# Editing a minibinder against a Variovorax response regulatory domain

The target is a response regulatory domain-containing protein from Variovorax, and the sequence used here may cover just one domain of it. The site is a largely hydrophobic helical surface with an adjoining loop, approached by a 69-residue minibinder.

Target sequence: MPTAPDTTRRARPPRGPISIFMVEDEPLVQDSLRVVLGGFLGAEVVGSANTEAEAISWLQAHDDAWRLAVVDLFLQQGTGLGVLSWLAPLKNGRTVIALTNAATRANRAQCLQLGADAVFDKSEEINEFLSFCENASMGSPAALPAATTRPAKRA

Starting binder: SGIVTIEVKDKDGEIQTIKVDAKAKGITNHEDLVEEAKKIALALGKFGEKNIKQLLVELYKKFMKLINQ

Modelled complex:
């Protein structure tokens, strides 16, 4: 009986480098996230911002540059909630994740209300966050049902 | 402290302990810590891709605890 070649088939490679925009104002945390996202997912952080205003400015200037946005809620200037609110009508099937130390029940509900596709605690839920990002990169993320119904309509 | 200790499962499911003497190696950032830990893990010859990914997660958790202390 031939050995089954599919003993590890459950894993699929990413569809290519995931383009991540990151809103995080602590440099050490930002660097750590770049390392784990790069090493775990092969992802590339294509832009970052330390403030709400910088995040909105970057997003306005780079409309097609990113596929996932990772947004901390508490920033020294502005809020991640403001970024989520601004981005909500502009997601265009892309994935937006709140990643924060303040993932209380109320904050989670508010982020989801504002259009975040998921909310994770950046210390306690890093495995869940990475798993969500990995699933999003493998071709049918829960965060992109709108993308499958509206493929690239503005090429 | 200067020594970062990480416990991760190898490809046979056994717990391996990886110790990085960050002070002795002049390691002051997460990227260099991860690179040194990967070097040690690869030298053991017991880690596949999934295990290396888990090592990255455990190092992130350790680093976040240090930042929060």
């Amino acid at each position: 009986m031939p050995t089954a070649p599919d003993t590890t088939r459950r894993a699929r490679p990413p569809r290519g480098p995931i383009s991540i925009f990151m809103v995080e104002d602590e440099p050490l945390v930002q660097d750590s996230l770049r390392v784990v996202l790069g090493g775990f997912l092969g992802a590339e952080v294509v832009g970052s911002a330390n403030t709400e205003a910088e995040a909105i400015s970057w997003l306005q200037a780079h409309d097609d540059a990113w596929r996932l946005a990772v947004v901390d809620l508490f920033l020294q200037q502005g809020t991640g909630l403001g970024v989520l609110s601004w981005l909500a009508p502009l997601k265009n099937g892309r994935t937006v994740i709140a990643l924060t130390n303040a993932a209380t029940r109320a904050n989670r509900a508010q982020c989801l209300q504002l259009g975040a596709d998921a909310v994770f605690d950046k210390s306690e839920e890093i495995n869940e966050f990475l798993s969500f990002c990995e699933n999003a990169s493998m071709g049918s993320p829960a965060a992109l049902p709108a993308a499958t119904t509206r493929p690239a309509k503005r090429a | 402290s200067g020594i970062v200790t990480i416990e991760v499962k190898d490809k046979d499911g056994e717990i391996q302990t990886i110790k990085v003497d960050a002070k002795a190696k002049g390691i002051t950032n997460h990227e260099d810590l991860v690179e040194e830990a990967k070097k040690i893990a690869l030298a053991l010859g017991k880690f596949g891709e999934k295990n290396i990914k888990q090592l990255l997660v455990e190092l992130y958790k350790k680093f976040m605890k240090l930042i929060n202390q």

The target's helices supply Leu28, Val29, Ser32, Leu33, Val35, Val36, Gly39, Phe40, Ile126, Asn127 and Leu130, and the loop adds Lys122 and Ser123. The binder faces them with its first and second helices.

All structures here are modeled, and every effect on binding is a prediction drawn from them, not a measurement. Edits always refer to the binder and are made on the current lead, initially the starting design.

## p.Lys53Leu, p.Val57Leu and p.Tyr60Phe

Following p.Lys53Leu, p.Val57Leu and p.Tyr60Phe, predicted binding is greatly reduced. In the current lead, Lys53 and Val57 lie against target Phe40, while Lys53 and Tyr60 hydrogen-bond to the target backbone at Phe40 and Lys122, respectively. Leucine and phenylalanine side chains cannot make such bonds. That may explain the loss, but with no reliable pose I can't apportion it.

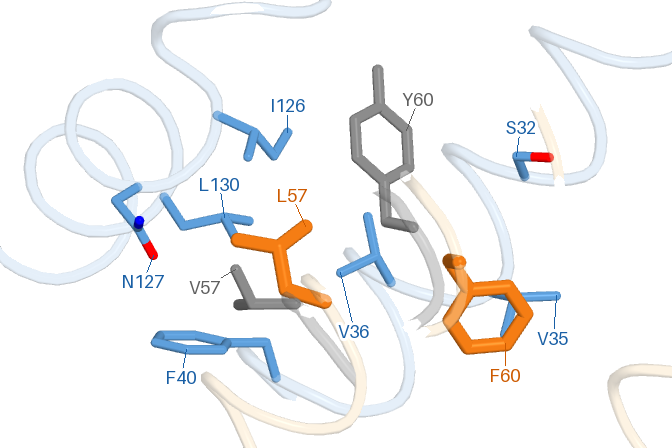
p.Tyr60Phe and p.Val57Leu, overlaid on the earlier pose near target Val36, Phe40 and Ile126, with old side chains gray, new ones orange and target residues blue. Here and below, any dashes link polar atoms that lie close in one sampled model; the text counts only contacts that most of the models share.

## p.Lys50Thr

Predicted affinity after p.Lys50Thr turns out essentially unchanged. Neither side chain at this second-helix position keeps a steady contact with the target, so the lost charge seems to matter little. Lys50 stays.

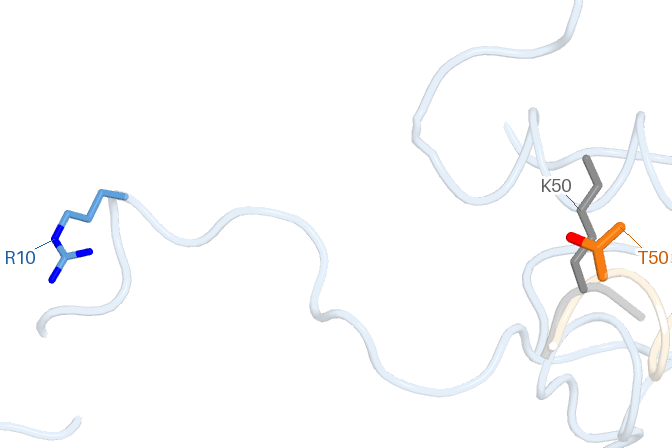
p.Lys50Thr, shown with target Arg10.

## p.Lys53Leu, p.Lys61Tyr and p.Phe63Met

Should p.Lys53Leu, p.Lys61Tyr and p.Phe63Met be adopted, the target is expected to be held far more weakly. The binder docks differently, with Leu53 leaving target Phe40 for Ser32, Leu33, Val36 and Ile126, the patch Tyr60 fills in the current lead. Position 61 moves from target Ile126 to Val35, and position 63 lets go of Leu28 and Ser32. The new hydrophobic contacts apparently cannot replace the original arrangement.

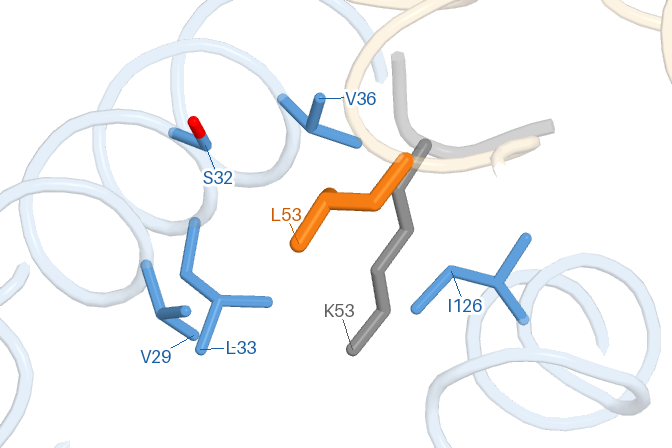
p.Lys53Leu near target Ser32, Leu33, Val36 and Ile126, with the old binder overlaid on the new pose.

## p.Lys50Arg

In the p.Lys50Arg variant, the modeled interaction is about as strong as in the current lead. Arginine keeps the positive charge but finds no lasting partner on the target either, so the starting design stands.

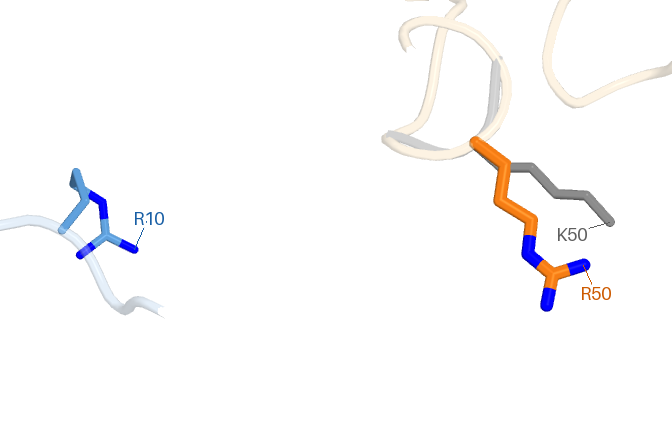
p.Lys50Arg, shown with target Arg10.

## p.Val34Ile, p.Phe63Glu and p.Met64Tyr

Following p.Val34Ile, p.Phe63Glu and p.Met64Tyr, computed binding drops sharply. Ile34 still meets target Val35, and Tyr64 adds Ser123 to methionine's contacts with Val29 and Lys122. Glu63, however, only grazes target Ser32, where phenylalanine covered both Leu28 and Ser32, and the binder's Lys53 loses its hydrogen bond. I suspect the carboxylate beside a hydrophobic surface, though it isn't tested alone.

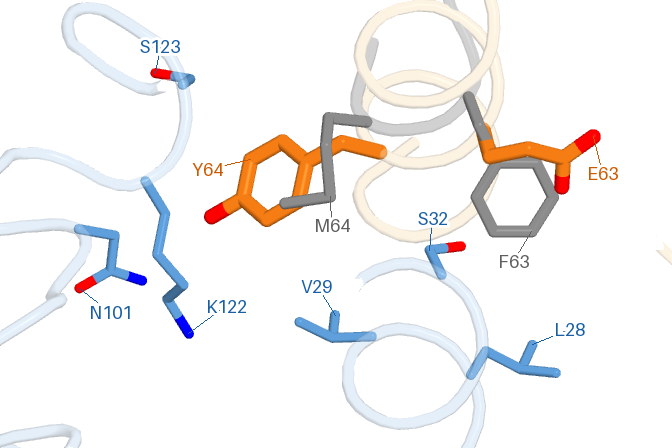
p.Met64Tyr and p.Phe63Glu near target Leu28, Val29, Ser32, Lys122 and Ser123.

## p.Lys53Leu, p.Val57Lys and p.Ile67Val

Predicted affinity with p.Lys53Leu, p.Val57Lys and p.Ile67Val comes out much lower. No dependable pose emerges, so only the old contacts can guide us. The edits remove a hydrogen-bond donor and a small hydrophobic group beside target Phe40, and shorten the side chain resting on Leu28 and Val29. Any of these could contribute.

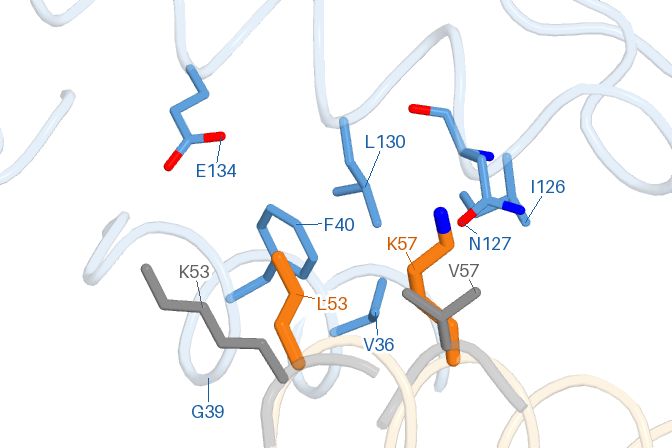
p.Lys53Leu and p.Val57Lys, overlaid on the earlier pose near target Val36, Gly39, Phe40 and Ile126.

## p.His30Phe

Should p.His30Phe be adopted, the target is predicted to be held more tightly. On the first helix, histidine touches target Ser32 and Val35, and phenylalanine extends this to Val36. The binder's Leu56 also reaches Val36, although its Val34 eases off Val35. A nonpolar ring of this size probably suits the target's valines better than imidazole does. This design becomes the current lead.

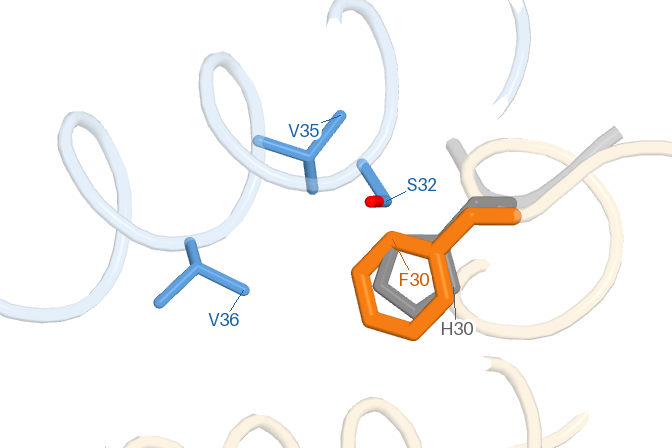
p.His30Phe beside target Ser32, Val35 and Val36.

## p.Val57Phe

In the p.Val57Phe variant, the modeled interaction is far weaker than in the current lead. Valine sits against target Phe40, whereas the ring lies on Ile126, Asn127 and Leu130. The binder's backbone at Phe30 and Glu31 gains hydrogen bonds to target Asp31, but Glu31 also comes close to that like charge. The extra bulk seems to shift the binder into a poorer fit, so Val57 stays.

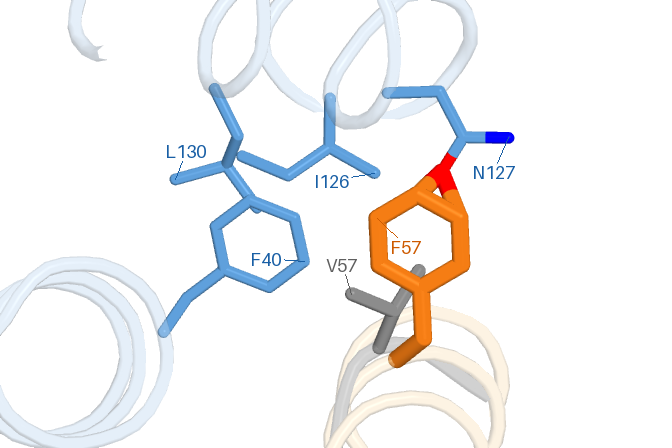
p.Val57Phe among target Phe40, Ile126, Asn127 and Leu130.

## p.Phe63Tyr, p.Met64Leu and p.Ile67Leu

Following p.Phe63Tyr, p.Met64Leu and p.Ile67Leu, predicted binding is enhanced. Leu64 keeps target Val29 and Lys122 and picks up Ser123. Yet Tyr63 retains Ser32 without Leu28, Leu67 retains Leu28 without Val29, and the binder's Asn68 loses a hydrogen bond to Ser123. These contacts don't readily explain the gain, and no single edit can be credited. All three carry forward into the current lead.

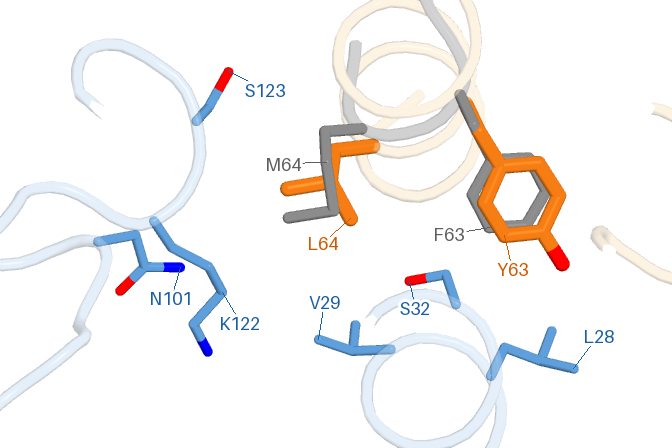
p.Met64Leu and p.Phe63Tyr near target Leu28, Val29, Ser32, Lys122 and Ser123.

## p.Val34Phe, p.Leu64Met and p.Leu67Ile

Computed affinity after p.Val34Phe, p.Leu64Met and p.Leu67Ile turns out much the same. Phe34 only brushes target Val35, as valine did, Met64 gives up Ser123, and Ile67 stays on Leu28. Restoring the original residues at 64 and 67 at no clear cost hints that Tyr63 mattered in the previous gain, though Phe34 clouds the comparison. The current lead stands.

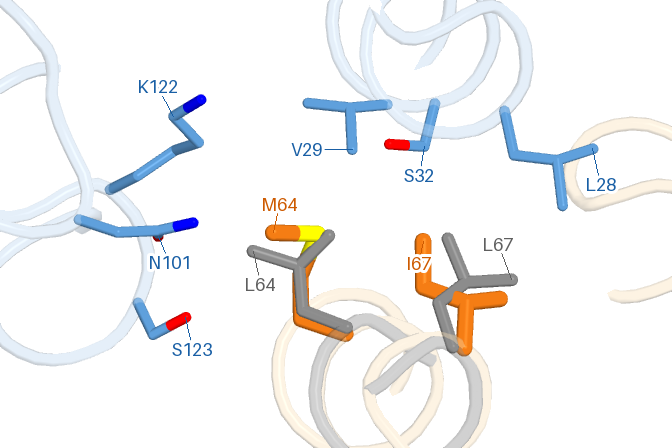
p.Leu64Met and p.Leu67Ile near target Leu28, Val29, Lys122 and Ser123.

## p.Leu67Ile

Should p.Leu67Ile alone be adopted, the target is expected to be held about equally tightly. Both isomers rest on target Leu28, which seems indifferent to where the side chain branches. Leu67 is kept.

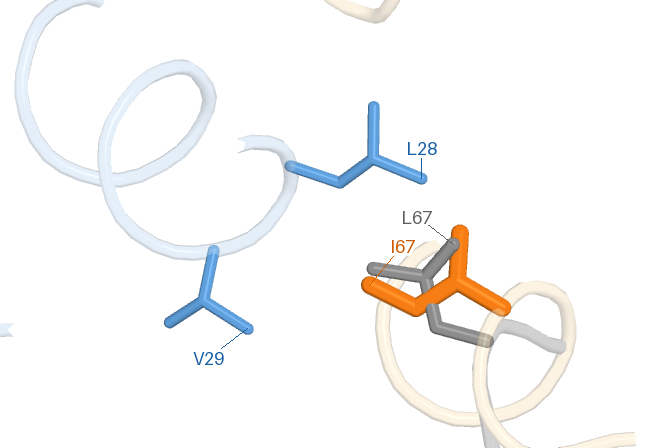
p.Leu67Ile beside target Leu28 and Val29.

## p.Lys61Asn, p.Tyr63Lys and p.Leu67Trp

With p.Lys61Asn, p.Tyr63Lys and p.Leu67Trp, the predicted interaction is much weaker than in the current lead. Lysine's long chain at 61 leans on target Ile126, but asparagine only skims it and Ser123. Lys63 scarcely meets target Leu28 and Ser32, where tyrosine sat firmly on the serine. Trp67 keeps Leu28, while the binder's Leu64 loses Ser123. Looser packing along this helix is a plausible shared cause.

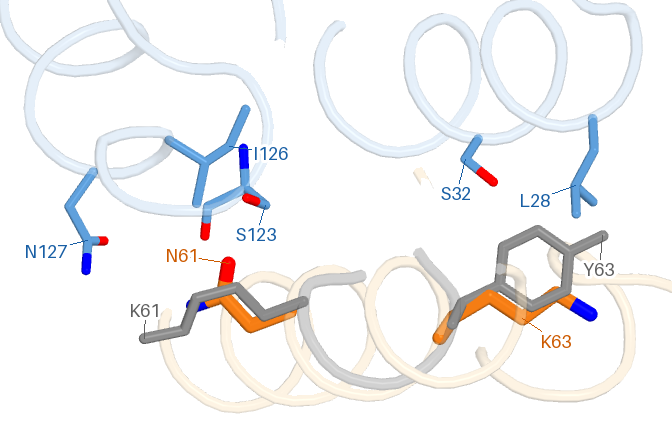
p.Lys61Asn and p.Tyr63Lys near target Leu28, Ser32, Ser123 and Ile126.

## p.Phe30Asn, p.Val57Ala and p.Leu67Ala

Following p.Phe30Asn, p.Val57Ala and p.Leu67Ala, modeled binding is severely reduced. The original side chains cover target Ser32, Val35, Val36, Phe40 and Leu28, and each replacement is smaller. Stripping hydrophobic surface from across the interface is a likely cause, but there is no trustworthy pose to check.

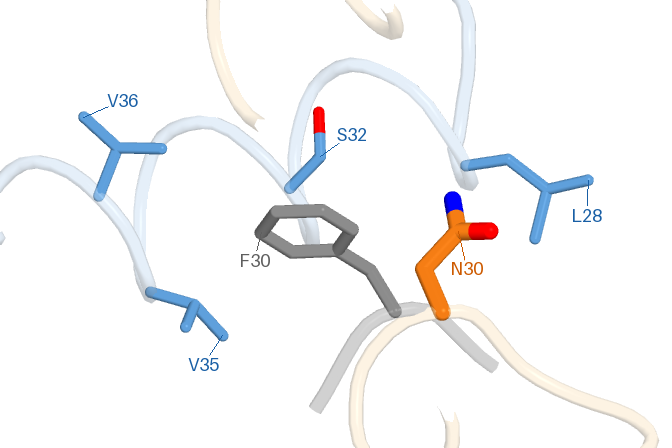
p.Phe30Asn, overlaid on the earlier pose near target Ser32, Val35 and Val36.

## p.Phe30Trp

Predicted affinity after p.Phe30Trp proves far lower. The indole keeps target Ser32 and Val35 but misses Val36, and the binder's Leu56 comes away from Val36 and Phe40. Renewed contacts from binder Val34 to Val35 and Tyr63 to Leu28 don't compensate. Tryptophan is probably too large to let the neighboring helix settle, so Phe30 stays.

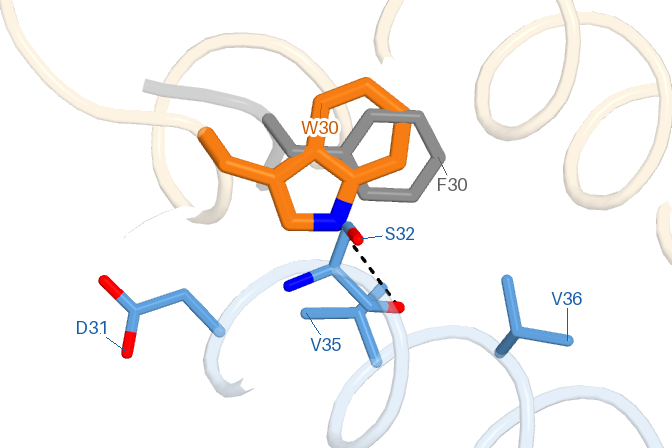
p.Phe30Trp near target Asp31, Ser32, Val35 and Val36.

## p.Leu64Tyr

Should p.Leu64Tyr be adopted, the computed hold on the target stays about as tight. Tyrosine meets target Val29, Lys122 and Ser123 just as leucine does, suggesting room beside the loop. This also makes Tyr64 an unlikely cause of the earlier loss alongside Glu63. Leu64 remains.

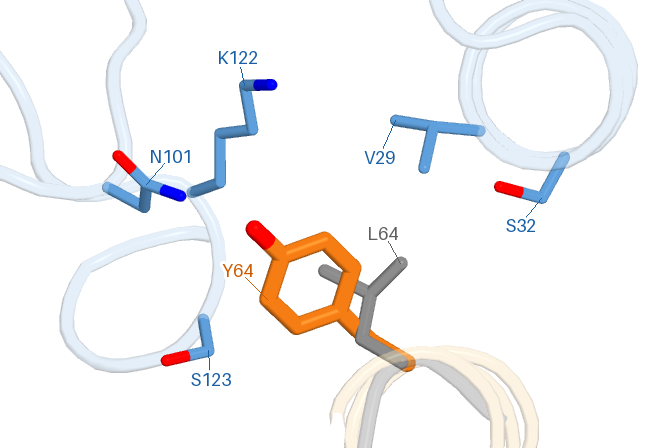
p.Leu64Tyr beside target Val29, Lys122 and Ser123.

## p.Phe30Tyr, p.Lys53His and p.Lys61Pro

In the variant with p.Phe30Tyr, p.Lys53His and p.Lys61Pro, the predicted interaction is far weaker than in the current lead. Tyr30 keeps phenylalanine's contacts, but His53 touches target Phe40 without the hydrogen bond, and Pro61 trades Ile126 for Ser123. Elsewhere on the binder, Tyr60 loses its bond to Lys122, Leu56 leaves Val36 and Glu31 leaves Val35. Proline may distort the second helix, though its effect isn't isolated.

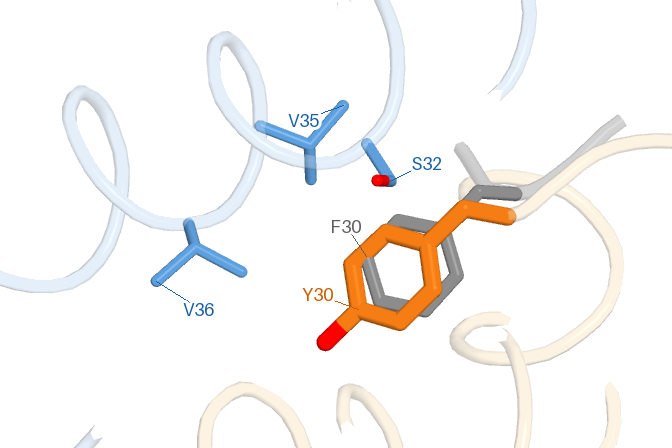
p.Phe30Tyr beside target Ser32, Val35 and Val36.

## The final design

The best design carries p.His30Phe, p.Phe63Tyr, p.Met64Leu and p.Ile67Leu. It is predicted to bind far better than the starting design, and its modeled interface is confident.

Final binder: SGIVTIEVKDKDGEIQTIKVDAKAKGITNFEDLVEEAKKIALALGKFGEKNIKQLLVELYKKYLKLLNQ

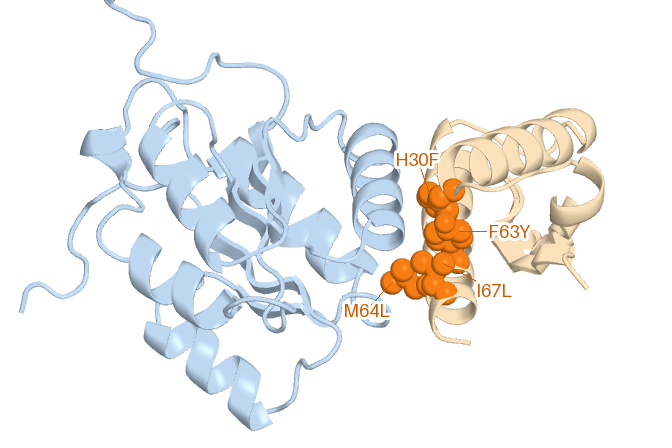
The final complex, with the target pale blue, the binder pale orange and side chains that differ from the start as orange spheres.

## What this target wants from a binder

The predictions favor close hydrophobic packing around target Val36, with hydrogen bonds to backbone on either side. On the binder's first helix, that means phenylalanine at 30, in preference to histidine or the bulkier tryptophan. On the second, Leu56 covers target Val36, Gly39 and Phe40, and a compact valine at 57 suits Phe40 much better than phenylalanine does.

The models also favor keeping binder Lys53 and Tyr60, which combine packing with hydrogen bonds to the target backbone at Phe40 and Lys122, and Lys61, which lies on Ile126. Every design replacing one of these fares much worse, although always with other edits present.

Toward the binder's C-terminus, an aromatic residue is favored at 63, over target Ser32. Position 64 appears to accept leucine, methionine or tyrosine, and 67 leucine or isoleucine, while 50 and probably 34 offer little. The predictions argue against extra bulk at 30 or 57 and, more tentatively, against charge at 63, proline within the second helix, or shrinking several hydrophobic side chains at once.